# Substitutions in an antibody Fv against a cysteinyl-tRNA synthetase related protein

The target was a cysteinyl-tRNA synthetase related protein from Hydrogenibacillus.

Target sequence: MHYRHIGDRFDIESYKYDGKLHRRWSGNLLLADGRRIICGNDRVAVTEADGTTWTTREPAICFFDRREWFNVIAMLREDGVHFYCNISTPAEWRRGTLTYVDLDLDVRVTPDGEVEVLDKEEFRVNRERYAYPLKVVTQARRALGRLLRLIQARRPPFDPDVVHRYHARFVRLVGS

Starting Fv, numbered sequentially along each chain: VH: EVQLVESGGGLIQPGGSLRLSCAASGLDYFFLNMHWVRQAPGKGLEWVSVLRFLDEKHYADSVKGRFTISRNNSKNTLYLQMNSLRAEDTAIYYCARVQAVNDFSWGQGTLVTVSS VL: DIQMTQSPSSVSASVGDRVTITCRASQGIGNELAWYQQKPGKAPQLLIYAASRLGSGVPPRFSGSGSGTDFTLTITSLQPEDFASYYCQQTYKSPSYTFGGGTKVEIK

Predicted structure:
């Protein structure tokens, strides 16, 4: 049995539906309340599916949920908070690693509130390619609708003040 | 480094039943699709079954209705229940999983012989 | 399911020869093709993934090429340890990652 404490570093791994690794990175825990898992990172290594690595250049606050079929990455840039949202299976702990399955659809939100749904064609192709079960397709579509409503209403995590509060907590924890 | 070890093979009469096991060390099954692949003596590789995320199951037409794939996550073990066995089910049965670099990681196999 | 057609079914060759094995998919699979080597009594071992990328520890005399539907495995300067069966596998469309029928390479 392993418990996680606020400030602990952990790896985050996403997979495509066929079980292949999609991306690996990391964060430091800011909140875990049985459902929500919130972490921060800054200048962390990212490993892509082909094994290549790069280093992030901006702070981010990552919002995961153990029941919602999406996660939200809030990137703190000079012009404001940018959101990158993944339609995915709910996050789950695998020993010390947080994992989820990427379901192709993404939503990007700019600081001025412009919203773009990305990779609709990828979802359509991969639904057939990976033979997504009907229940997975249904959950992905419901999650997209739910995500767009949260964005429009500026409900957390799409309130920049919430993002800045978690970032301040991150800075205090890691002293950067 | 996940290691896969198959067991439960043996000699069985046509119409009989047998359960194969695949023990995995290391990673949790949740994050990997698990496959059974078989090879009849002197023949090529034939995909048999997969267990995917959320316990979704698929089977080759040749075994559909007779074979059942399942797992026990607490034991980190994959199973293949084989019922109504036929002579053409005689094969080495491998369990396999997708690795991070888009290839199968294979067990060493367990022999099933179906003979009257 | 995507059918994989592999040829030839067997080939006899001498040490030093160049051996070419082909694999054709029944529909486009991009570069999502793997090649395996299987020696008698052993499980298959990865040679090539993503159509052309060498697996770990694989000698450079092995190479893969192709995309879409037509793929080739080439062994330049065949060695005695290359006596084995070779299989292609499509890794594009799940759940059934289908295999070619195999090619047995026999050393004269």
């Amino acid at each position: 049995m392993h418990y996680r404490h606020i400030g602990d570093r952990f790896d985050i791994e996403s997979y495509k539906y066929d079980g292949k690794l999609h991306r690996r990175w990391s964060g430091n825990l800011l909140l875990a309340d049985g459902r929500r898992i919130i972490c921060g990172n800054d200048r962390v290594a990212v490993t892509e599916a082909d094994g290549t690595t790069w280093t992030t250049r901006e702070p981010a606050i990552c919002f995961f949920d153990r029941r919602e079929w999406f996660n939200v990455i809030a990137m703190l840039r000079e012009d404001g908070v940018h959101f990158y949202c993944n339609i995915s299976t709910p996050a789950e702990w695998r020993r010390g690693t947080l994992t989820y399955v990427d379901l192709d659809l993404d939503v990007r939100v700019t600081p001025d509130g412009e919203v773009e749904v990305l990779d609709k064609e990828e979802f359509r192709v991969n639904r057939e390619r990976y033979a997504y079960p009907l229940k997975v397709v249904t959950q992905a579509r419901r999650a997209l609708g739910r995500l767009l409503r949260l964005i429009q209403a500026r409900r957390p995590p799409f309130d920049p003040d919430v993002v800045h509060r978690y970032h301040a907590r991150f800075v205090r924890l890691v002293g950067s | 480094e996940v290691q896969l070890v198959e067991s439960g093979g043996g000699l069985i009469q046509p119409g009989g039943s047998l359960r194969l096991s695949c023990a995995a060390s290391g990673l949790d099954y949740f994050f990997l699709n698990m496959h059974w692949v078989r090879q009849a003596p002197g023949k090529g590789l034939e995909w048999v079954s997969v267990l995917r995320f959320l316990d979704e199951k698929h089977y080759a037409d040749s075994v559909k209705g007779r074979f059942t794939i399942s797992r026990n996550n607490s034991k980190n073990t994959l199973y293949l229940q084989m019922n109504s066995l036929r002579a053409e089910d005689t094969a080495i049965y491998y369990c396999a999983r997708v690795q991070a670099v888009n290839d199968f990681s294979w067990g060493q196999g367990t022999l099933v012989t179906v003979s009257s | 399911d995507i059918q994989m057609t592999q040829s030839p079914s067997s080939v006899s060759a001498s040490v030093g020869d160049r051996v070419t094995i082909t694999c054709r998919a029944s529909q486009g699979i991009g570069n999502e093709l793997a090649w395996y080597q299987q020696k008698p009594g052993k499980a298959p071992q990865l040679l090539i993934y993503a159509a052309s990328r060498l697996g770990s520890g694989v000698p450079p005399r092995f190479s893969g090429s192709g995309s879409g539907t037509d793929f080739t495995l080439t062994i330049t300067s065949l060695q005695p340890e290359d006596f084995a069966s070779y299989y292609c596998q499509q890794t594009y469309k799940s759940p059934s990652y289908t295999f070619g029928g195999g090619t047995k390479v026999e050393i004269k």

All structures and binding effects were predicted by computation rather than measured.

## Trial 1: VH L32I/F53G/V98L

VH L32I/F53G/V98L was a predicted loss for binding, so the starting design remained the running best. VH Phe53 had packed against target Tyr17 and Val101, contacts that glycine, lacking a side chain, gave up. VH Val98 had rested on target Gly19 and Lys20, whereas leucine only grazed Asp18. VH residue 32 made no steady contact in either form. Reduced packing probably explained the loss.

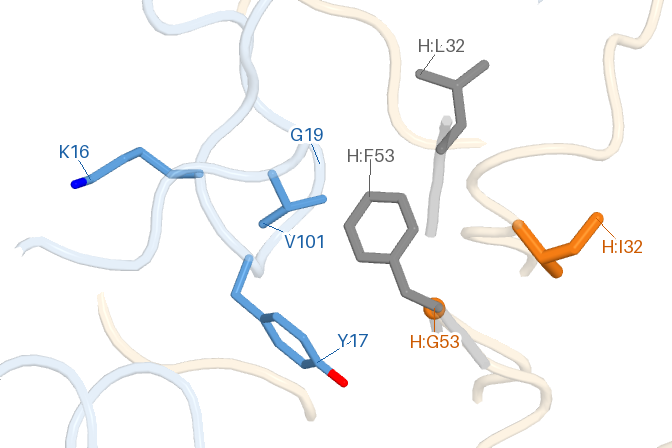
VH F53G and L32I near target Tyr17, Gly19 and Val101, with old side chains gray, new ones orange and target residues blue. Each close-up shows one of several predicted models, with close polar atoms joined by dashes; the text counts only contacts that most of the models share.

## Trial 2: VH L54H and VL Y92S

The VH L54H, VL Y92S variant was predicted to lose much affinity and was set aside. VH Leu54 had lain against target Lys135, while VL Tyr92 had held target Arg129 through packing and a backbone hydrogen bond. Both replacements offered less nonpolar surface, but the complex could not be modelled reliably enough to establish a cause.

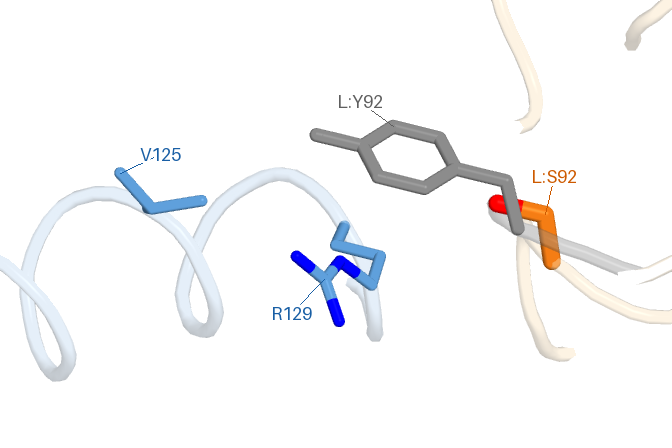
VL Y92S beside target Val125 and Arg129.

## Trial 3: VH R52Y/F53L

VH R52Y/F53L greatly weakened predicted affinity and was dropped. Both original residues had packed against target Tyr17, and VH Arg52 had also hydrogen-bonded to the backbone of target Tyr130 and Ala131. No dependable structure emerged to show which substitution mattered.

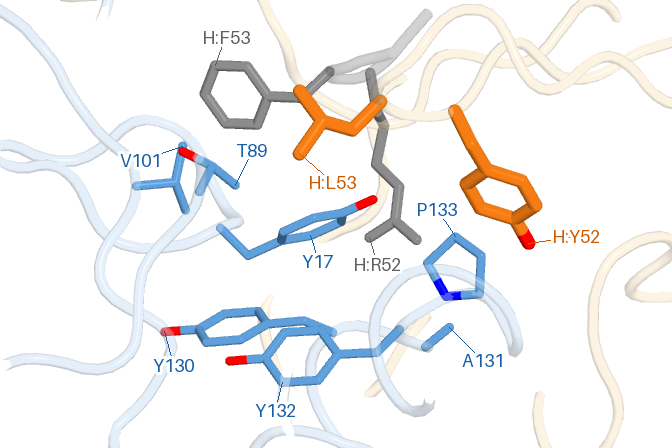
VH R52Y/F53L near target Tyr17, Val101, Tyr130 and Ala131.

## Trial 4: VH L27F/L54I/A100V

VH L27F/L54I/A100V was a computed loss for binding and was not kept. VH Val100 replaced alanine's packing on target Leu21 with a backbone hydrogen bond and leaned on target Lys20. However, VH Ile54 only brushed target Tyr17, Lys135 and Val136, and VH Phe27 lost leucine's faint contact with target Arg94. Looser packing at VH position 54 may have outweighed the new bond.

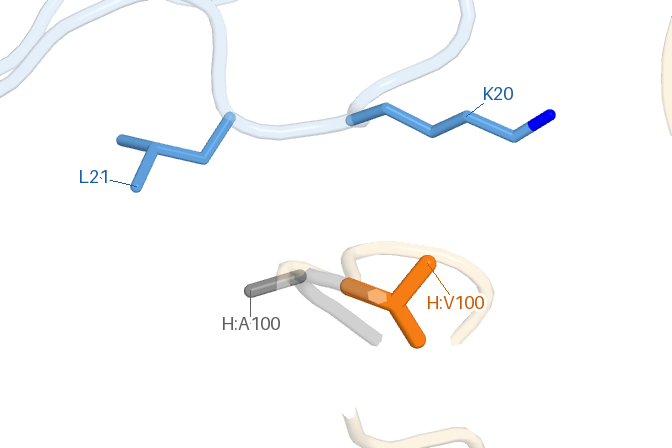
VH A100V beside target Lys20 and Leu21.

## Trial 5: VH F53L/A100L and VL S94V

The VH F53L/A100L, VL S94V variant was expected to lose affinity sharply and was discarded. VL Ser94 had hydrogen-bonded to the backbone of target Arg129 and Tyr130, and valine lacks its hydroxyl. The VH substitutions altered side chains that had met target Tyr17, Val101 and Leu21. The new contacts remained uncertain.

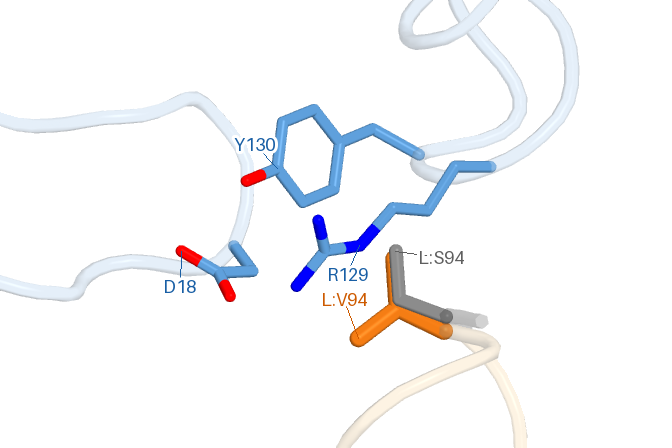
VL S94V near target Asp18, Arg129 and Tyr130.

## Trial 6: VH F31P/R52D

VH F31P/R52D left predicted affinity about as it was, and the running best stood. VH Pro31 gave up phenylalanine's packing on target Arg94 and Thr99. VH Asp52 lost arginine's bonds to the target backbone but took over a hydrogen bond to target Tyr17 from VH Glu56, which now formed a salt bridge with target Lys135. These exchanges appeared to balance, despite the charge reversal.

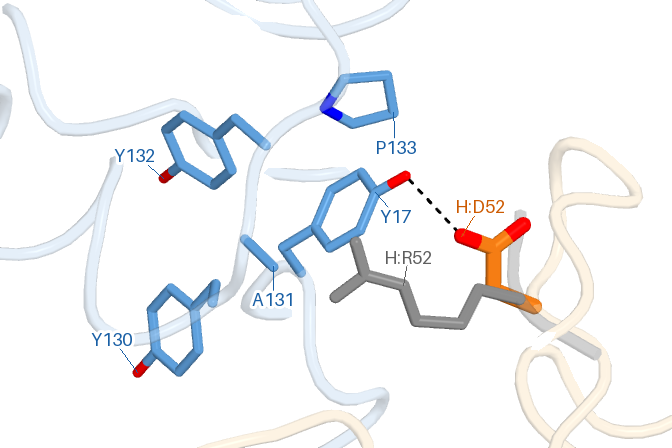
VH R52D near target Tyr17, Tyr130 and Ala131.

## Trial 7: VH F31Q and VL Y92Q/S94F

VH F31Q with VL Y92Q/S94F was a large predicted loss for binding and was rejected. The glutamines removed rings that had packed against target Arg94, Thr99 and Arg129. VL Phe94 may also have crowded the target backbone where serine had bonded, although no trustworthy model was available to confirm this.

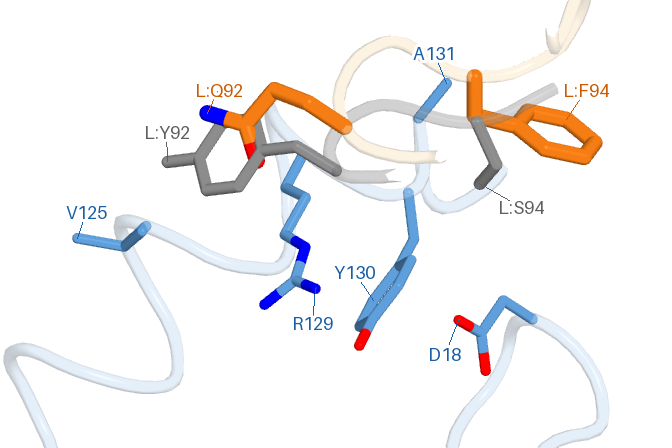
VL Y92Q/S94F near target Asp18, Arg129 and Tyr130.

## Trial 8: VH F30H/F31Y

The VH F30H/F31Y variant was predicted to keep roughly the affinity of the running best and did not replace it. VH His30 only skimmed target Glu92, where phenylalanine had packed. VH Tyr31 lost contact with target Thr99 but stayed against Arg94 and added packing and a hydrogen bond to Glu92, plausibly compensating for its neighbor.

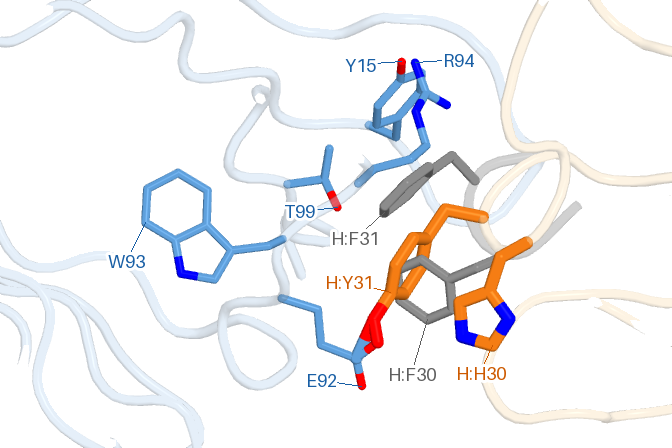
VH F30H/F31Y near target Glu92, Arg94 and Thr99.

## Trial 9: VH Y29S/F30S/N102G

VH Y29S/F30S/N102G improved predicted affinity and became the running best. VH Ser30 hydrogen-bonded to target Glu92, a hydroxyl perhaps suiting that acidic residue better than a phenyl ring had. VH residue 29 had no steady contact before or after, and VH Gly102 retained little of asparagine's contact with target Lys20.

Elsewhere, new hydrogen bonds joined VH Ala100 to target Leu21, VL Arg53 to target Asp50 and VL Tyr97 to target Lys20, while VH Asn33 lost its bond to target Asp18. The smaller side chains may together have let the loops settle more favorably.

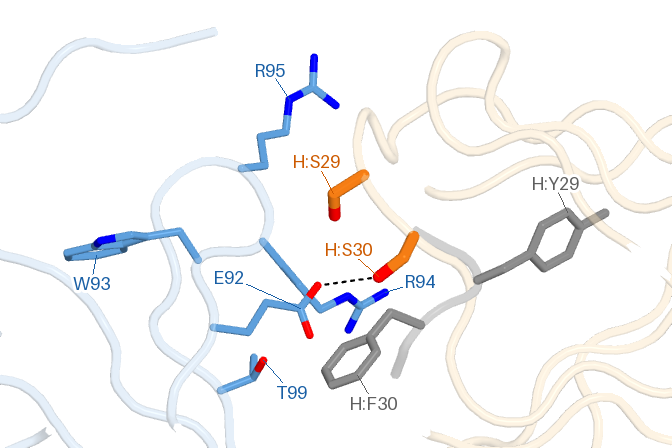
VH Y29S/F30S near target Glu92, Arg94 and Arg95.

## Trial 10: VH F53G and VL Y92L

VH F53G with VL Y92L was a large computed loss for binding and was not adopted. It removed the aromatic rings lying against target Tyr17 and Val101 on the VH side and target Arg129 on the VL side. Disturbing both patches may have been too costly, but the Fv could not be placed with confidence.

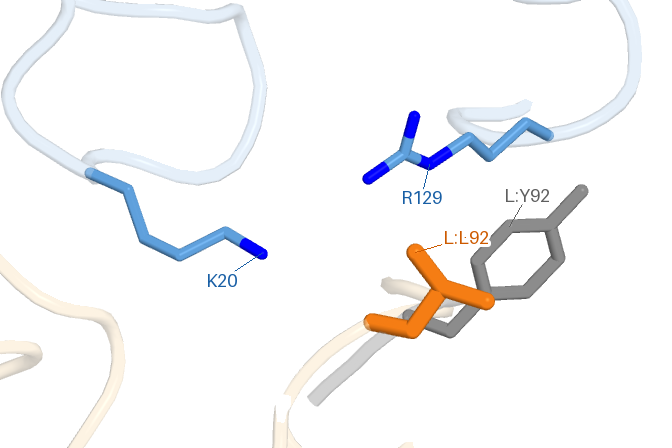
VL Y92L beside target Lys20 and Arg129.

## Trial 11: VH S29G/L32I and VL S94R

The VH S29G/L32I, VL S94R variant was predicted to lose a great deal of affinity and was dropped. In the running best, VH Ser29 had no steady partner, VH Leu32 touched target Arg94, and VL Ser94 bonded to the backbone of target Arg129 and Tyr130. The new arrangement was unresolved, but arginine, like valine and phenylalanine earlier, may have been too bulky at VL position 94.

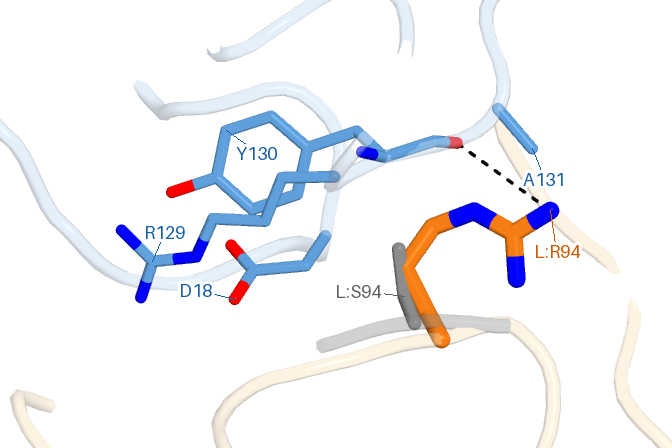
VL S94R near target Asp18, Arg129 and Tyr130.

## Trial 12: VH F31P/F53P and VL G30N

VH F31P/F53P with VL G30N strengthened modelled affinity and was carried forward. VH Pro53 preserved the packing on target Tyr17 and Val101 and added a hydrogen bond from its backbone to Tyr17. Unlike glycine or leucine, proline may have supplied contact while also restraining the loop. Neither VH residue 31 nor VL residue 30 steadily touched the target before or after, and VH Ala100 lost its packing on target Leu21.

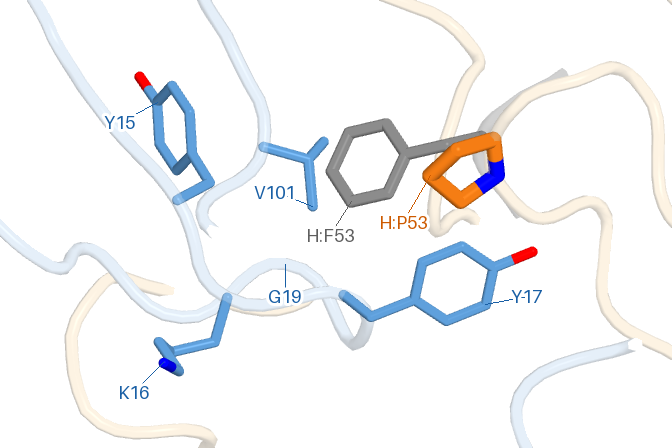
VH F53P near target Tyr15, Tyr17 and Val101.

## Trial 13: VL E32R/Y92F/Y97T

VL E32R/Y92F/Y97T was a predicted loss for binding and was set aside. VL Glu32 had formed salt bridges with target Lys20 and Arg129, whereas arginine put a like charge near Arg129. VL Thr97 lost tyrosine's hydrogen bond and packing with target Asp18. VL Phe92 kept the existing contacts, so the other substitutions were the likelier causes. A new salt bridge from VH Asp103 to target Lys20 apparently did not compensate.

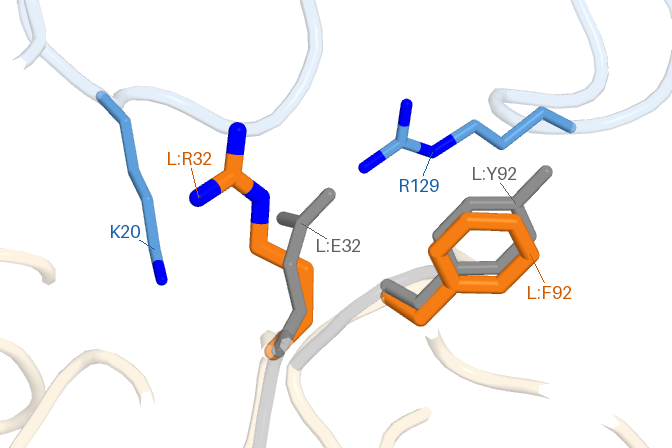
VL E32R/Y92F beside target Lys20 and Arg129.

## Trial 14: VH L54F/E56D

The VH L54F/E56D variant was predicted to gain affinity and became the running best. VH Leu54 had by now come to rest on target Trp69, and the broader phenylalanine ring extended that packing to target Thr89, Lys135 and Val136. VH Asp56 retained glutamate's hydrogen bond to target Tyr17 and contact with Pro133, making the ring the more probable source of the gain.

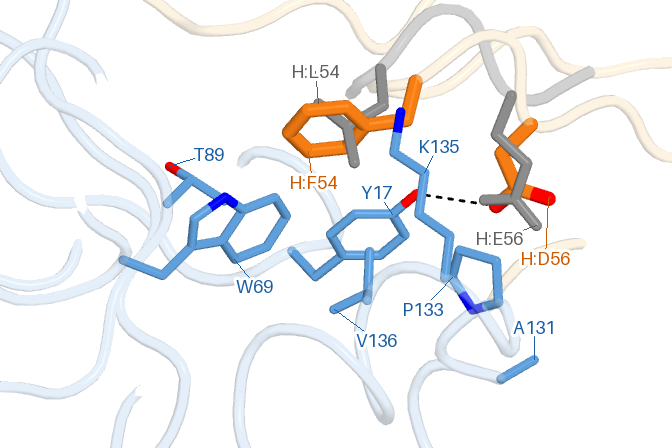
VH L54F/E56D among target Tyr17, Trp69, Thr89, Pro133, Lys135 and Val136.

## Trial 15: VH P31V and VL Y92Q

VH P31V with VL Y92Q weakened predicted affinity and was not kept. In the running best, VH Pro31 packed against target Tyr15 and Val101, but valine merely grazed target Arg94. Nearby, VH Leu27 and Ser29 lost their contacts with target Arg95, Glu13 and Thr97. VL Gln92 kept the backbone bond to target Arg129 without tyrosine's packing, so either substitution could have contributed.

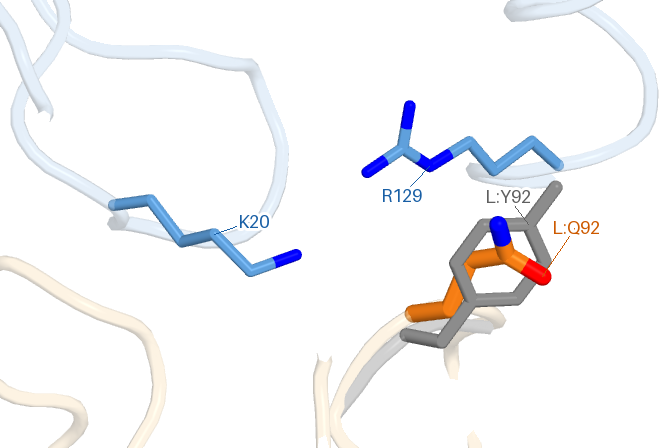
VL Y92Q beside target Lys20 and Arg129.

## The final design

The best design overall came from trial 14 and was predicted to bind far better than the start. It carried VH Y29S/F30S/F31P/F53P/L54F/E56D/N102G and VL G30N.

Final sequence: VH: EVQLVESGGGLIQPGGSLRLSCAASGLDSSPLNMHWVRQAPGKGLEWVSVLRPFDDKHYADSVKGRFTISRNNSKNTLYLQMNSLRAEDTAIYYCARVQAVGDFSWGQGTLVTVSS VL: DIQMTQSPSSVSASVGDRVTITCRASQGINNELAWYQQKPGKAPQLLIYAASRLGSGVPPRFSGSGSGTDFTLTITSLQPEDFASYYCQQTYKSPSYTFGGGTKVEIK

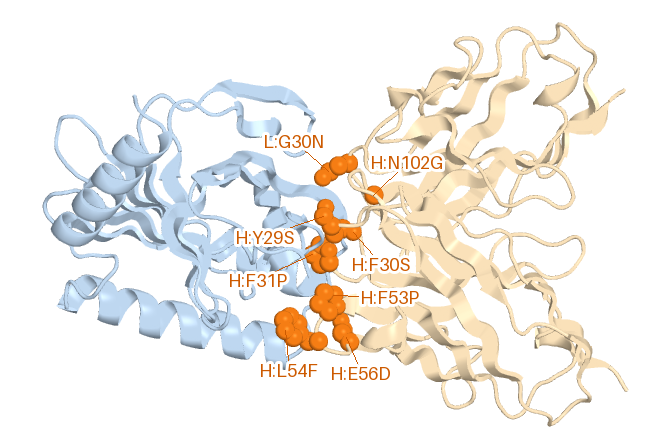
The whole final complex, with the target pale blue, the binder pale orange and side chains that differ from the start as orange spheres.

## What the target wants from a binder

Because substitutions were always tried in groups, preferences at single positions remained inferences. Around target Tyr17, the predictions favored proline at VH 53 and an acidic hydrogen-bond partner at VH 56, with phenylalanine at VH 54 reaching target Trp69 and Val136. VH Arg52 also engaged this region, although aspartate appeared tolerable. Serines at VH 29 and 30 and proline at VH 31 suited the target strands, while compact VH Val98 and Ala100 fitted against target Gly19 and Leu21.

In VL, the predictions favored a negative charge at 32 for target Lys20 and Arg129, an aromatic ring at 92 against Arg129, a small serine at 94 beside the target backbone, and tyrosine at 97 for target Asp18 and Lys20. They disfavored designs with a positive charge at VL 32, a nonaromatic residue at VL 92, added bulk at VL 94, or glycine or leucine at VH 53.